Acylphosphatase, a small bacterial enzyme, presents a chemically mixed site where a helix lies beside a β-sheet. A binder must accommodate small hydrophobic side chains, exposed backbone groups and acidic residues within one patch. The binder here is a nanobody, with three binding loops (CDR1 to CDR3).

Target sequence: MERLAVRFTGLVQGVGFRMTAQAVAKDLRLTGWVRNEADGSVLMHVQGPPEVLARCLEQIPRKTFGRVDNAQSSPLPVERDETGFEIRH

Starting nanobody: QVQLVESGGGLVQAGGSLRLSCAASGAPLILLTMTWFRQAPGKEREFVAAVALGFGKPTYLPSVKGRFTISRDNAKNTVYLQMSSLKPEDTAVYYCGGSRNWGAVGESSPDYWGQGTQVTVSS

Modelled complex:
């Protein structure tokens, strides 16, 4: 069980990116949230088994109507008892 | 902290084969972009091969495509470079790199570097 903060940059706001991220994460039964940031990036916190996290991070760029130019991850402490994957505002 | 340790280098005659290994610790390797670079004496370090996060397709330097194969064993947290049909111009120190940066294509600058392993190809 791992938790990541992932910051996506590119054409990622105003293109339904957060909905794409949520749909992929829910299909994979991952937990966390995704939020637009003031600098134009999208921040995602996502938690699950490493292999499933890797699938999620591969699928989001393929399925978005936008364009991911870069993604940077950082490890986070696992959140106990987290359920669902929400879009935050 | 992520650490990378290369092994498997050595002296080999032209046309021969070697398999390089890069053992990772401190992070699941599947969550990293893994890259091999090489540096010959007096030259700039050059990209050799990469495999992206998860199940991404490998990318290769054109001059090694078809001769080198990058692969991973996630159970051993190890990435490999299988080198075949080796040529004297493949002589270099080979470095393993790991990155938490992906998404954009091409040679990303690794966040983590191994110490390097020498490959020498004799004519």
């Amino acid at each position: 069980m791992e938790r990541l903060a992932v910051r996506f940059t590119g054409l990622v706001q105003g293109v339904g990116f957060r909905m794409t991220a949520q749909a992929v994460a829910k299909d994979l039964r991952l937990t966390g949230w995704v939020r637009n940031e003031a600098d134009g990036s999208v921040l995602m916190h996502v938690q699950g088994p490493p292999e499933v996290l890797a699938r999620c991070l591969e699928q989001i760029p393929r399925k978005t109507f936008g364009r991911v130019d870069n993604a940077q991850s950082s490890p986070l402490p696992v959140e106990r008892d987290e359920t669902g994957f929400e879009i935050r505002h | 902290q992520v650490q990378l340790v290369e092994s498997g280098g050595g002296l080999v005659q032209a046309g021969g084969s070697l398999r390089l290994s890069c053992a990772a610790s401190g992070a699941p390797l599947i969550l990293l972009t893994m890259t091999w670079f090489r540096q010959a004496p007096g030259k700039e370090r050059e990209f050799v091969a990469a495999v992206a996060l998860g199940f991404g397709k490998p990318t290769y330097l054109p001059s090694v495509k078809g001769r080198f194969t990058i692969s991973r064993d996630n159970a051993k947290n190890t990435v490999y470079l299988q080198m075949s049909s080796l040529k004297p111009e493949d002589t270099a120190v080979y470095y393993c790199g790991g990155s938490r940066n992906w998404g954009a294509v091409g040679e990303s600058s690794p966040d983590y570097w191994g110490q390097g392993t020498q490959v020498t190809v004799s004519s």

Numbering runs sequentially along each chain and follows no antibody scheme. All structures and outcomes are computed, and none is measured experimentally.

In the starting model, CDR1 rests mainly on the target helix spanning Pro50 to Glu58, while CDR3 runs along the strand from target Asp69 to Pro75. Every change is made in the binder, and each design is compared with the reference, the best design up to that point.

## Design 1

This design has alanine in place of Gly54, tryptophan in place of Arg100 and leucine in place of Trp102. Gly54 grazes target Ala54 and Glu58. Arg100 packs on target Ser73 and Pro75, and Trp102 on target Leu57 and Ala71; their backbones hydrogen-bond to Ser73 and Ala71, respectively.

Predicted target engagement improves, and this design becomes the reference. Trp100 and Leu102 keep the backbone-to-backbone bonds, but Leu102 loses the packing and binder Ala54 makes no steady contact. An indole may suit the nonpolar Pro75 ring, though the contacts do not explain the gain.

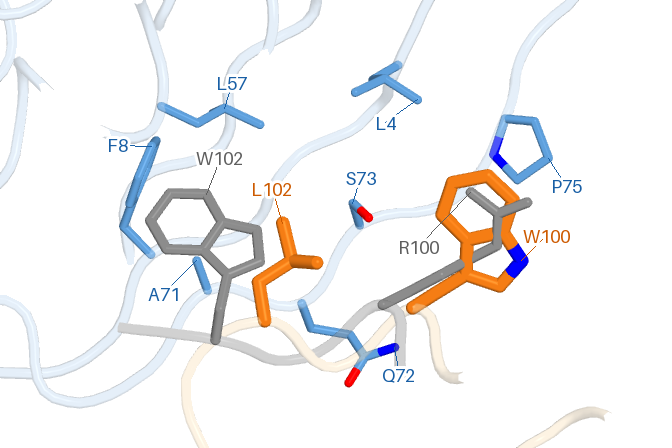
Tryptophan in place of Arg100 and leucine in place of Trp102 near target Leu57, Ala71, Ser73 and Pro75, with old side chains gray, new ones orange and target residues blue. The close-ups each come from a single predicted structure, whose polar contacts are dashed; the text counts only contacts that most of the models share.

## Design 2

The changes are leucine in place of Ile30, alanine in place of Leu53 and phenylalanine in place of Trp100. Ile30 packs on target Pro50, Glu51 and Ala54, binder Leu53 brushes target Leu57, and Trp100 covers target Ser73 and Pro75.

Predicted binding strength is far lower than for the reference. No reliable pose emerges. All three positions stay hydrophobic, so shape and size may matter.

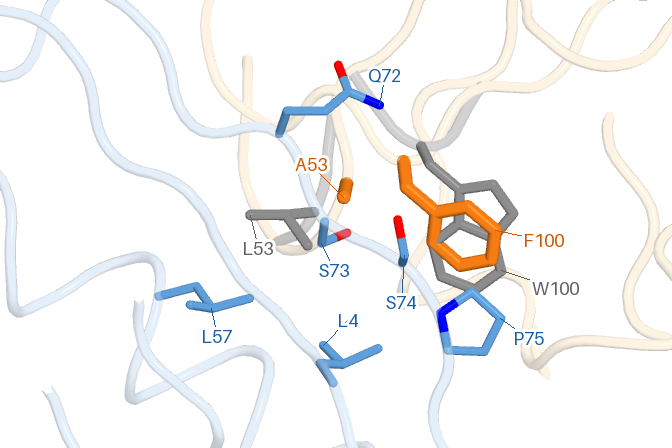
Phenylalanine in place of Trp100 and alanine in place of Leu53, with target Leu57, Ser73 and Pro75.

## Design 3

Here the binder has arginine in place of Leu31 and isoleucine in place of Leu53. Leu31 lies against target Glu2, Leu4, Pro50, Leu53 and Ala54, while binder Leu53 only skims target Leu57.

With these changes, the nanobody is expected to bind much worse, and its position becomes uncertain. A charged group plausibly fits poorly in the largely nonpolar surroundings of position 31.

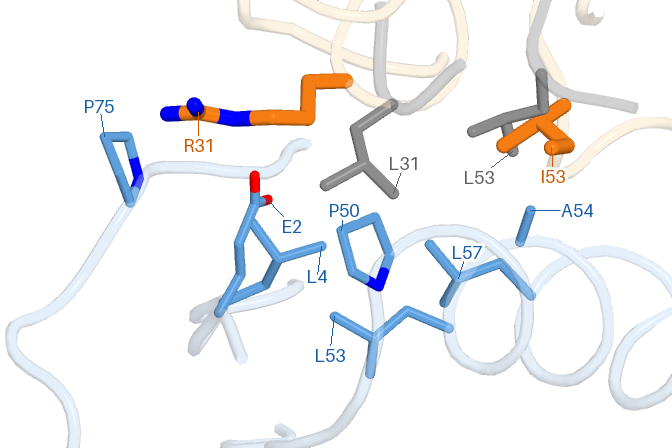
Arginine in place of Leu31 and isoleucine in place of Leu53, with target Leu4, Pro50 and Leu57.

## Design 4

This design carries histidine in place of Ile30, alanine in place of Trp100 and tyrosine in place of Asn101. Ile30 sits on the target helix, Trp100 on target Ser73 and Pro75, and Asn101 lightly meets target Asn70, Ala71 and Gln72.

Modelled engagement wanes sharply, with no dependable complex. Removing hydrophobic surface from both helix and strand contacts may be responsible.

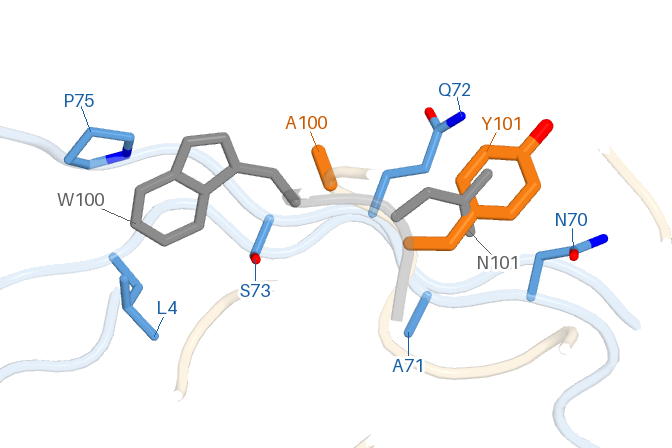
Alanine in place of Trp100 and tyrosine in place of Asn101, with target Asn70, Gln72 and Pro75.

## Design 5

The changes are glutamate in place of Phe55, phenylalanine in place of Trp100 and lysine in place of Gly103. Phe55 packs on target Glu58, Trp100 on target Ser73 and Pro75, and the Gly103 backbone hydrogen-bonds to target Asn70.

The predicted effect on engagement is a large reduction, and the pose is unresolved. Repulsion between the new glutamate and target Glu58 is one possible contributor.

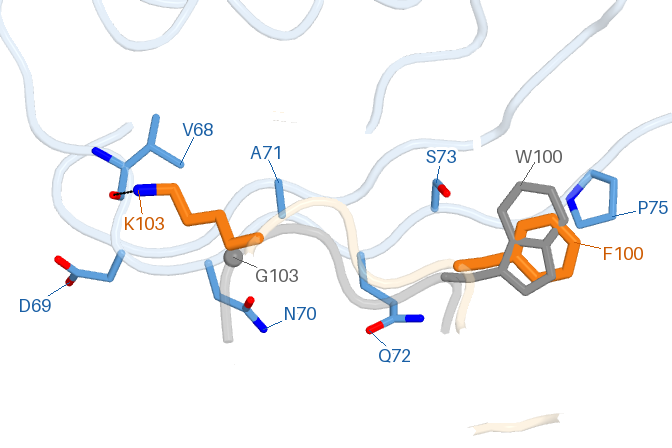
Phenylalanine in place of Trp100 and lysine in place of Gly103, with target Asp69, Asn70 and Pro75.

## Design 6

This variant has valine in place of Ile30, phenylalanine in place of Trp100 and histidine in place of Asn101. The old residues contact the target helix, target Ser73 and Pro75, and, marginally, target Asn70 to Gln72.

Computed binding strength falls far below the reference, without a credible pose. Phe100 recurs from designs 2 and 5, suggesting that the smaller ring substitutes poorly, although it is never tested alone.

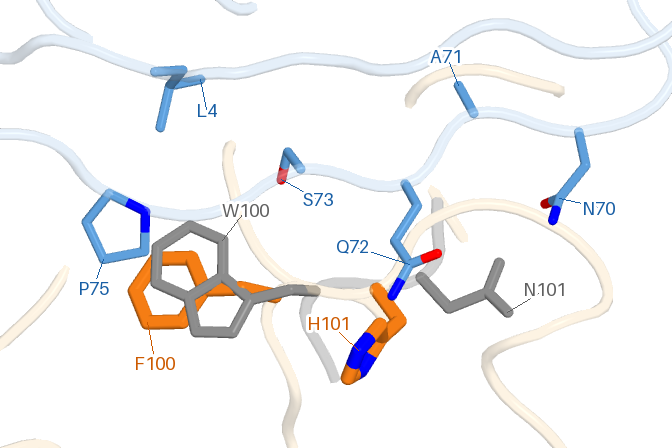
Phenylalanine in place of Trp100 and histidine in place of Asn101, with target Gln72, Ser73 and Pro75.

## Design 7

The binder receives leucine in place of Pro28, glycine in place of Leu31 and tyrosine in place of Phe55. Pro28 touches target Glu2 and Pro50, Leu31 bridges target Leu4 and the helix, and Phe55 meets target Glu58.

Much weaker binding is predicted, and the model cannot place the binder reliably. Losing proline and gaining glycine could loosen CDR1 while removing its broadest contact.

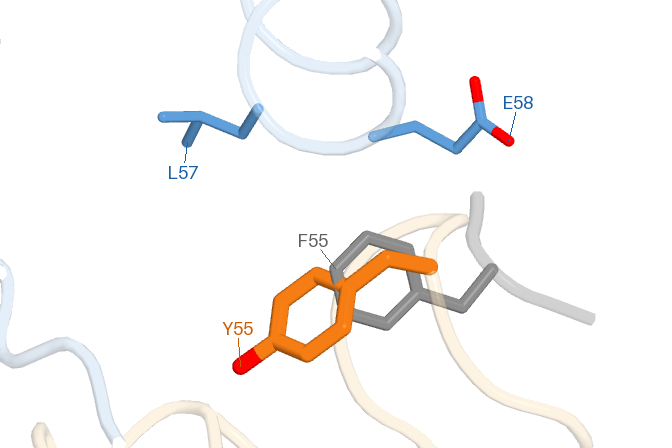
Tyrosine in place of Phe55, with target Leu57 and Glu58.

## Design 8

The changes are valine in place of Ile30, tyrosine in place of Leu31 and proline in place of Leu102. Ile30 and Leu31 flank target Pro50 and Ala54, and Leu102 pairs its backbone with target Ala71.

Predicted engagement drops steeply, leaving no settled pose. Proline lacks an amide hydrogen and may disrupt strand pairing, while tyrosine may crowd the helix.

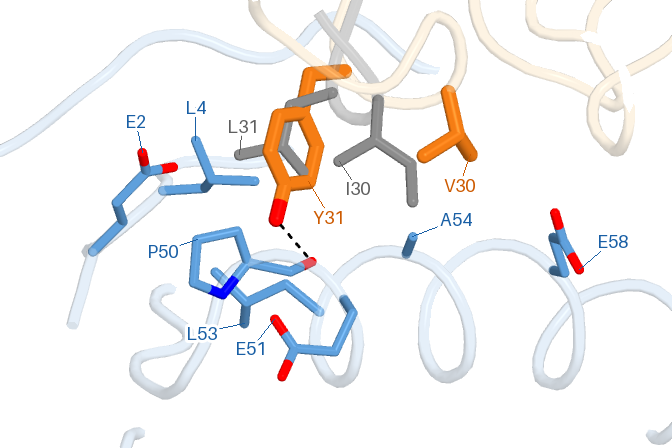
Tyrosine in place of Leu31 and valine in place of Ile30, with target Leu4, Pro50 and Ala54.

## Design 9

This design has tyrosine in place of Pro28, methionine in place of Leu31 and glutamine in place of Leu102. Pro28 and Leu31 share target Glu2 and Pro50, and Leu102 hydrogen-bonds to target Ala71.

Modelled engagement is greatly reduced, and the arrangement is uncertain. Methionine is a mild substitution, but it may not reproduce leucine's branched fit, and the other changes could equally be responsible.

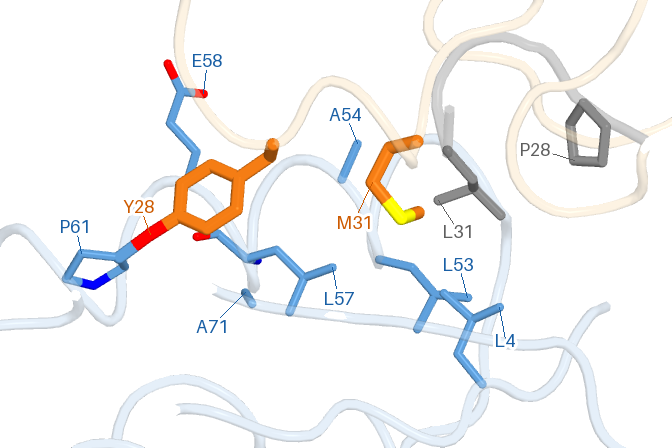
Methionine in place of Leu31 and tyrosine in place of Pro28, with target Leu4, Leu53 and Ala54.

## Design 10

The variant carries tryptophan in place of Leu31, arginine in place of Asn101 and glutamate in place of Leu102. Leu31 packs between target Leu4 and the helix, while Asn101 and Leu102 lie along the strand around target Ala71.

Predicted binding strength is far below the reference, with no trustworthy pose. The indole may be too large, and glutamate would bring charge near nonpolar target Leu57.

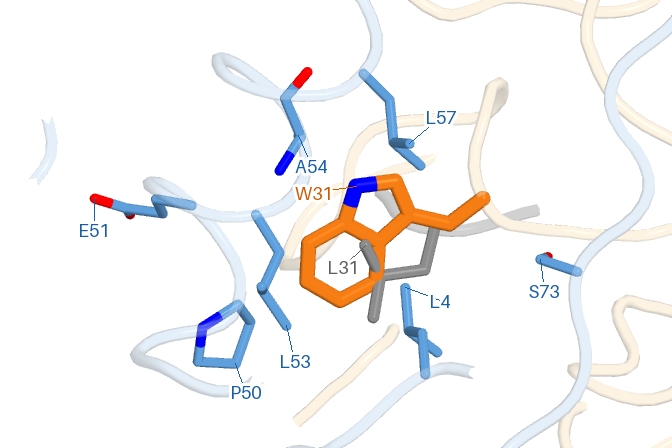
Tryptophan in place of Leu31, with target Leu4, Pro50, Leu53 and Ala54.

## Design 11

The changes are asparagine in place of Pro28, which packs on target Glu2 and Pro50, and alanine in place of Leu102, which bonds to the backbone of target Ala71.

The nanobody is expected to bind much worse and has no well-defined pose. Alanine can form the same backbone bond, so lost nonpolar bulk or CDR1 rigidity is a likelier cause.

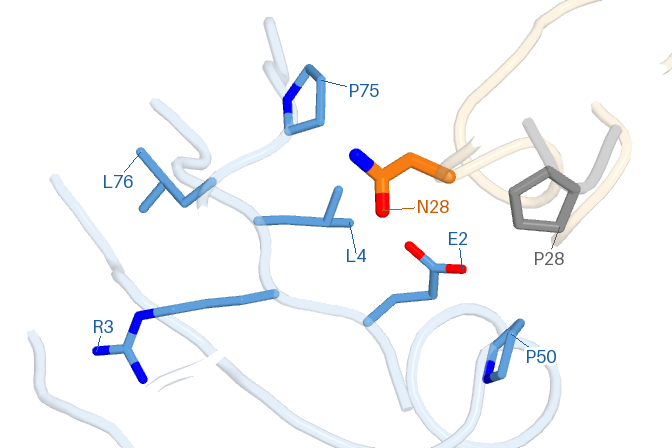
Asparagine in place of Pro28, laid onto the reference pose, with target Glu2, Leu4 and Pro50.

## Design 12

This design has valine in place of Ile30 and asparagine in place of Gly103. Ile30 contacts target Pro50, Glu51 and Ala54, and the Gly103 backbone bonds to target Asn70.

Predicted engagement persists essentially unchanged, and the reference stays. Val30 keeps Pro50 and Ala54 but loses Glu51. Asn103 packs on Asn70 and hydrogen-bonds to the backbone of target Ala71. The changes may offset each other, and valine alone seems unlikely to explain designs 6 and 8.

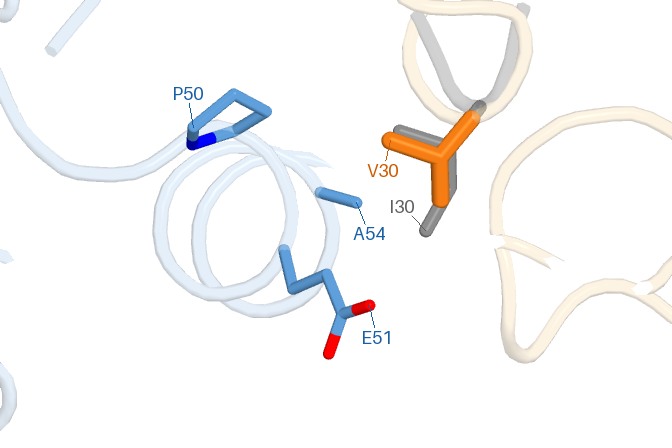
Valine in place of Ile30, with target Pro50, Glu51 and Ala54.

## Design 13

The changes are tyrosine in place of Pro28, proline in place of Leu31 and tryptophan in place of Phe55. Pro28 and Leu31 cover the area around target Pro50, and Phe55 leans on target Glu58.

Computed engagement is strongly reduced, and no convincing pose forms. Moving the proline probably reshapes CDR1 and gives up leucine's reach.

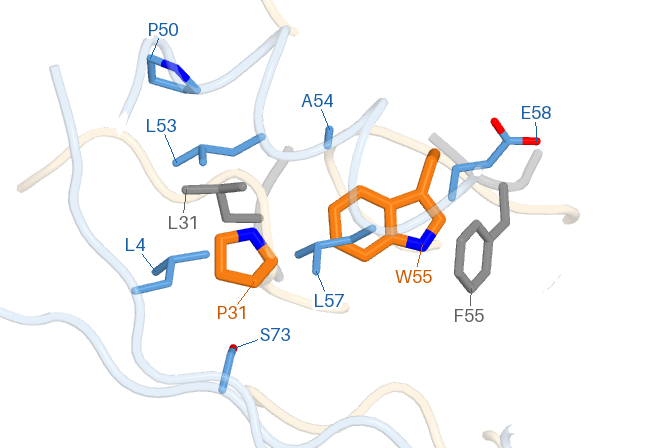
Proline in place of Leu31 and tryptophan in place of Phe55, laid onto the reference pose, with target Leu4, Pro50 and Glu58.

## Design 14

The binder receives serine in place of Ala52, threonine in place of Lys57 and asparagine in place of Gly103. Of these, only Gly103 has a steady contact, its backbone bond to target Asn70.

Predicted binding strength is higher, and this design becomes the reference. Asn103 again packs on Asn70 and bonds to the backbone of target Ala71, and Leu102 now packs on target Leu57. The amide side chain appears to suit the exposed strand. Ser52 and Thr57 make no steady contact but may act indirectly, so credit cannot be divided.

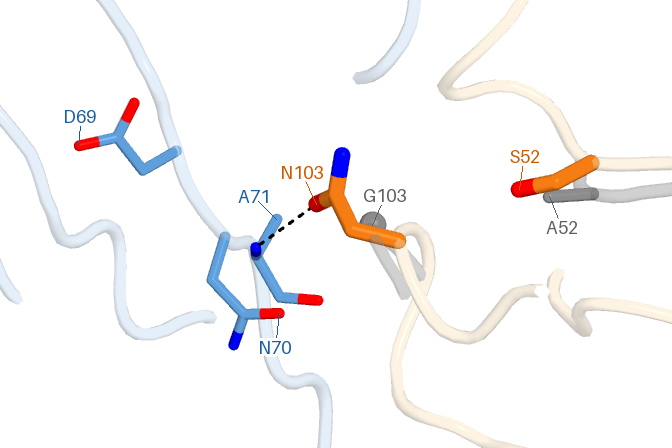
Asparagine in place of Gly103 and serine in place of Ala52, with target Asp69, Asn70 and Ala71.

## Design 15

This variant has valine in place of Ile30, phenylalanine in place of Leu31 and phenylalanine in place of Leu102. Ile30 and Leu31 pack around target Pro50 and Ala54, and Leu102 on target Leu57 and Ala71.

Far weaker binding is expected, with no reliable placement. Valine is tolerated in design 12 and the starting pose accommodates an aromatic ring at 102, so bulk at 31 is the leading suspect.

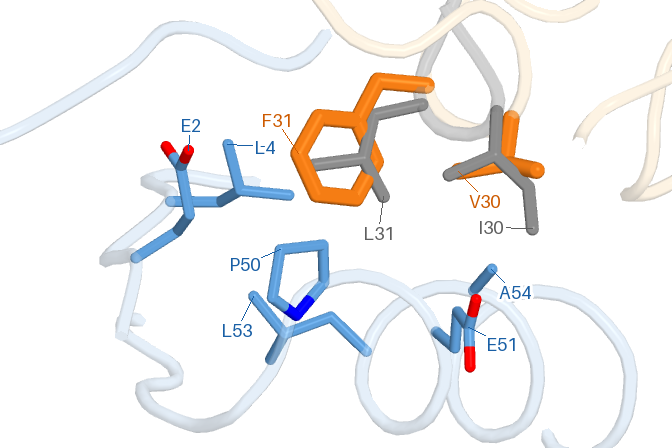
Phenylalanine in place of Leu31 and valine in place of Ile30, with target Leu4, Pro50 and Ala54.

## Design 16

The changes are glycine in place of Phe55 and valine in place of Pro110. Neither old residue steadily contacts the target in the current reference.

Modelled engagement intensifies, and this design becomes the reference. Gly55 grazes target Glu58, and Val110 makes no steady contact. The contacts do not explain the gain, which may reflect altered loop conformations.

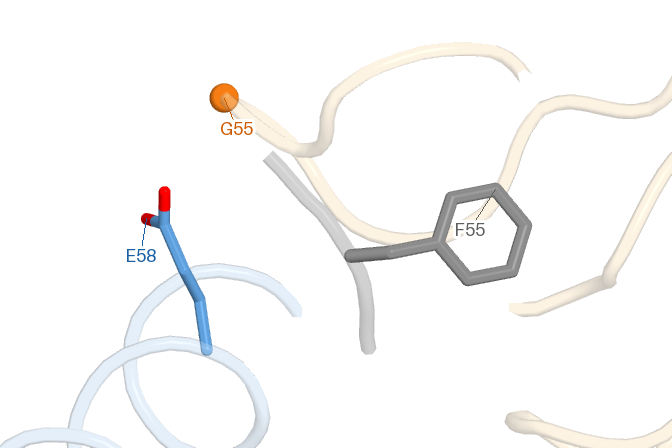
Glycine in place of Phe55, with the previous binder laid onto the new pose beside target Glu58.

## Design 17

Three starting residues return: phenylalanine in place of Gly55, arginine in place of Trp100 and tryptophan in place of Leu102. Gly55 skims target Glu58, Trp100 packs on target Leu4, Ser73 and Pro75, and Leu102 on target Leu57 and Ala71.

Predicted engagement is greatly reduced. The backbone pairing survives, and Trp102 and Asn103 add hydrogen bonds around target Asp69 and Asn70. However, Phe55 makes no steady contact, Arg100 misses Leu4, Ile30 loses target Pro50 and Glu51, and binder Leu53 loses target Leu57. Extra strand bonds apparently cannot replace this packing.

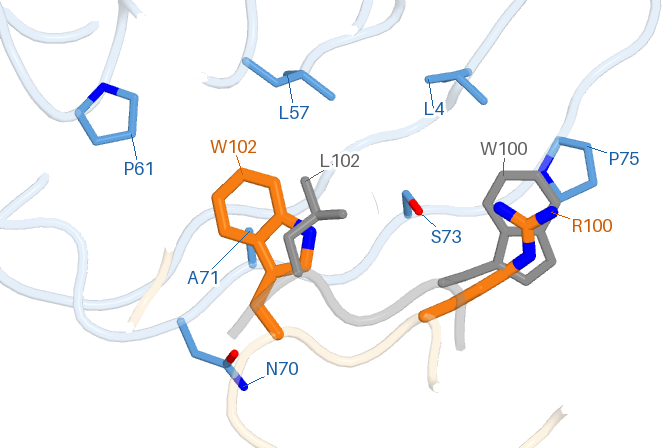
Arginine in place of Trp100 and tryptophan in place of Leu102, with target Leu4, Leu57, Ala71 and Pro75.

## Design 18

This design has leucine in place of Pro28, alanine in place of Gly55 and isoleucine in place of Leu102. Pro28 meets target Glu2 and Pro50, Gly55 brushes target Glu58, and Leu102 packs on target Leu57 and Ala71.

Computed binding strength is far lower, and the pose is uncertain. As in the other Pro28 variants, CDR1 may lose its shape, though branching nearer the backbone at 102 could also contribute.

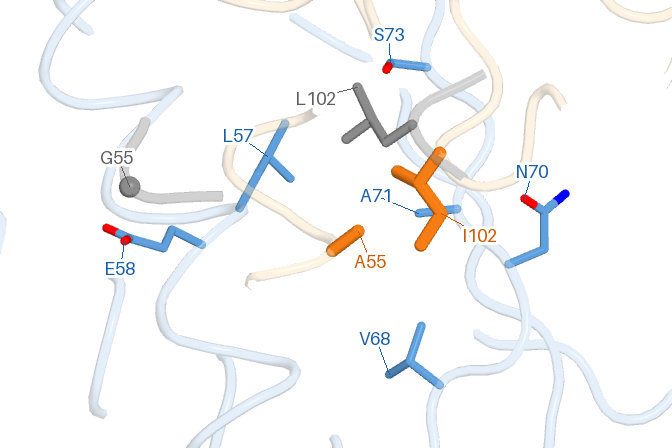
Isoleucine in place of Leu102 and alanine in place of Gly55, with target Leu57, Glu58 and Ala71.

## Design 19

The changes are valine in place of Ala54 and lysine in place of Asn101. Binder Ala54 lightly touches target Glu58, and Asn101 hydrogen-bonds to target Asn70 and Gln72.

The nanobody is predicted to bind much worse. Val54 grazes target Leu57 and Pro61, while Lys101 packs on Gln72 with neither hydrogen bond. A short amide, able to both donate and accept, probably matches these target amides better.

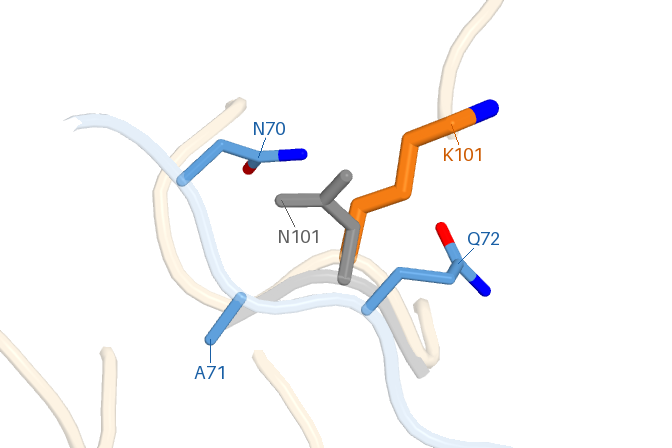
Lysine in place of Asn101, with target Asn70, Ala71 and Gln72.

## What the target favors

Design 16 is the best overall, with a confidently modelled interface and predicted binding far better than the start. It carries Ser52, Ala54, Gly55, Thr57, Trp100, Leu102, Asn103 and Val110 as its changes.

Final sequence: QVQLVESGGGLVQAGGSLRLSCAASGAPLILLTMTWFRQAPGKEREFVAAVSLAGGTPTYLPSVKGRFTISRDNAKNTVYLQMSSLKPEDTAVYYCGGSWNLNAVGESSVDYWGQGTQVTVSS

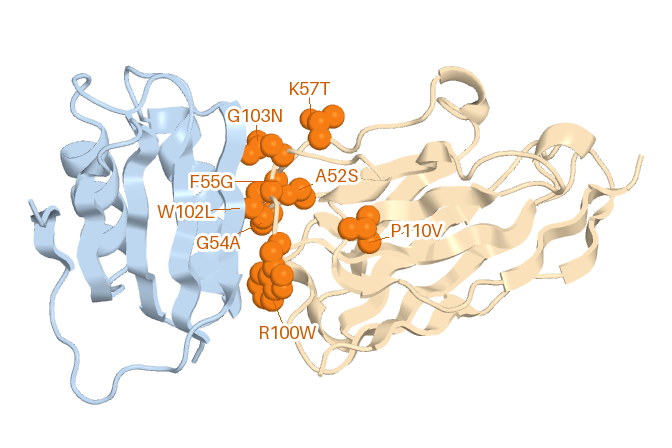
The final complex, with the target pale blue, the binder pale orange and side chains that differ from the start as orange spheres.

Because every design combines changes, preferences at single positions remain inferences. On the helix, the predictions favor compact nonpolar side chains: binder Pro28 on target Glu2 and Pro50, Ile30 on target Pro50, Glu51 and Ala54, Leu31 between target Leu4 and the helix, and binder Leu53 on target Leu57. Valine appears tolerable at 30, but every design replacing Pro28 or Leu31 loses its pose.

Along the strand, they favor backbone pairing from binder positions 100 and 102 to target Ser73 and Ala71. The preferred side chains alternate in character: a large aromatic at 100 over target Leu4 and Pro75, asparagine at 101 for target Asn70 and Gln72, leucine at 102 against target Leu57, and asparagine at 103 for the backbone of target Ala71.

The predictions argue against charge, aromatic bulk or a shortened side chain at 31, a smaller residue at 100, long or aromatic residues at 101, proline or charge at 102, and trading hydrophobic packing for additional strand hydrogen bonds.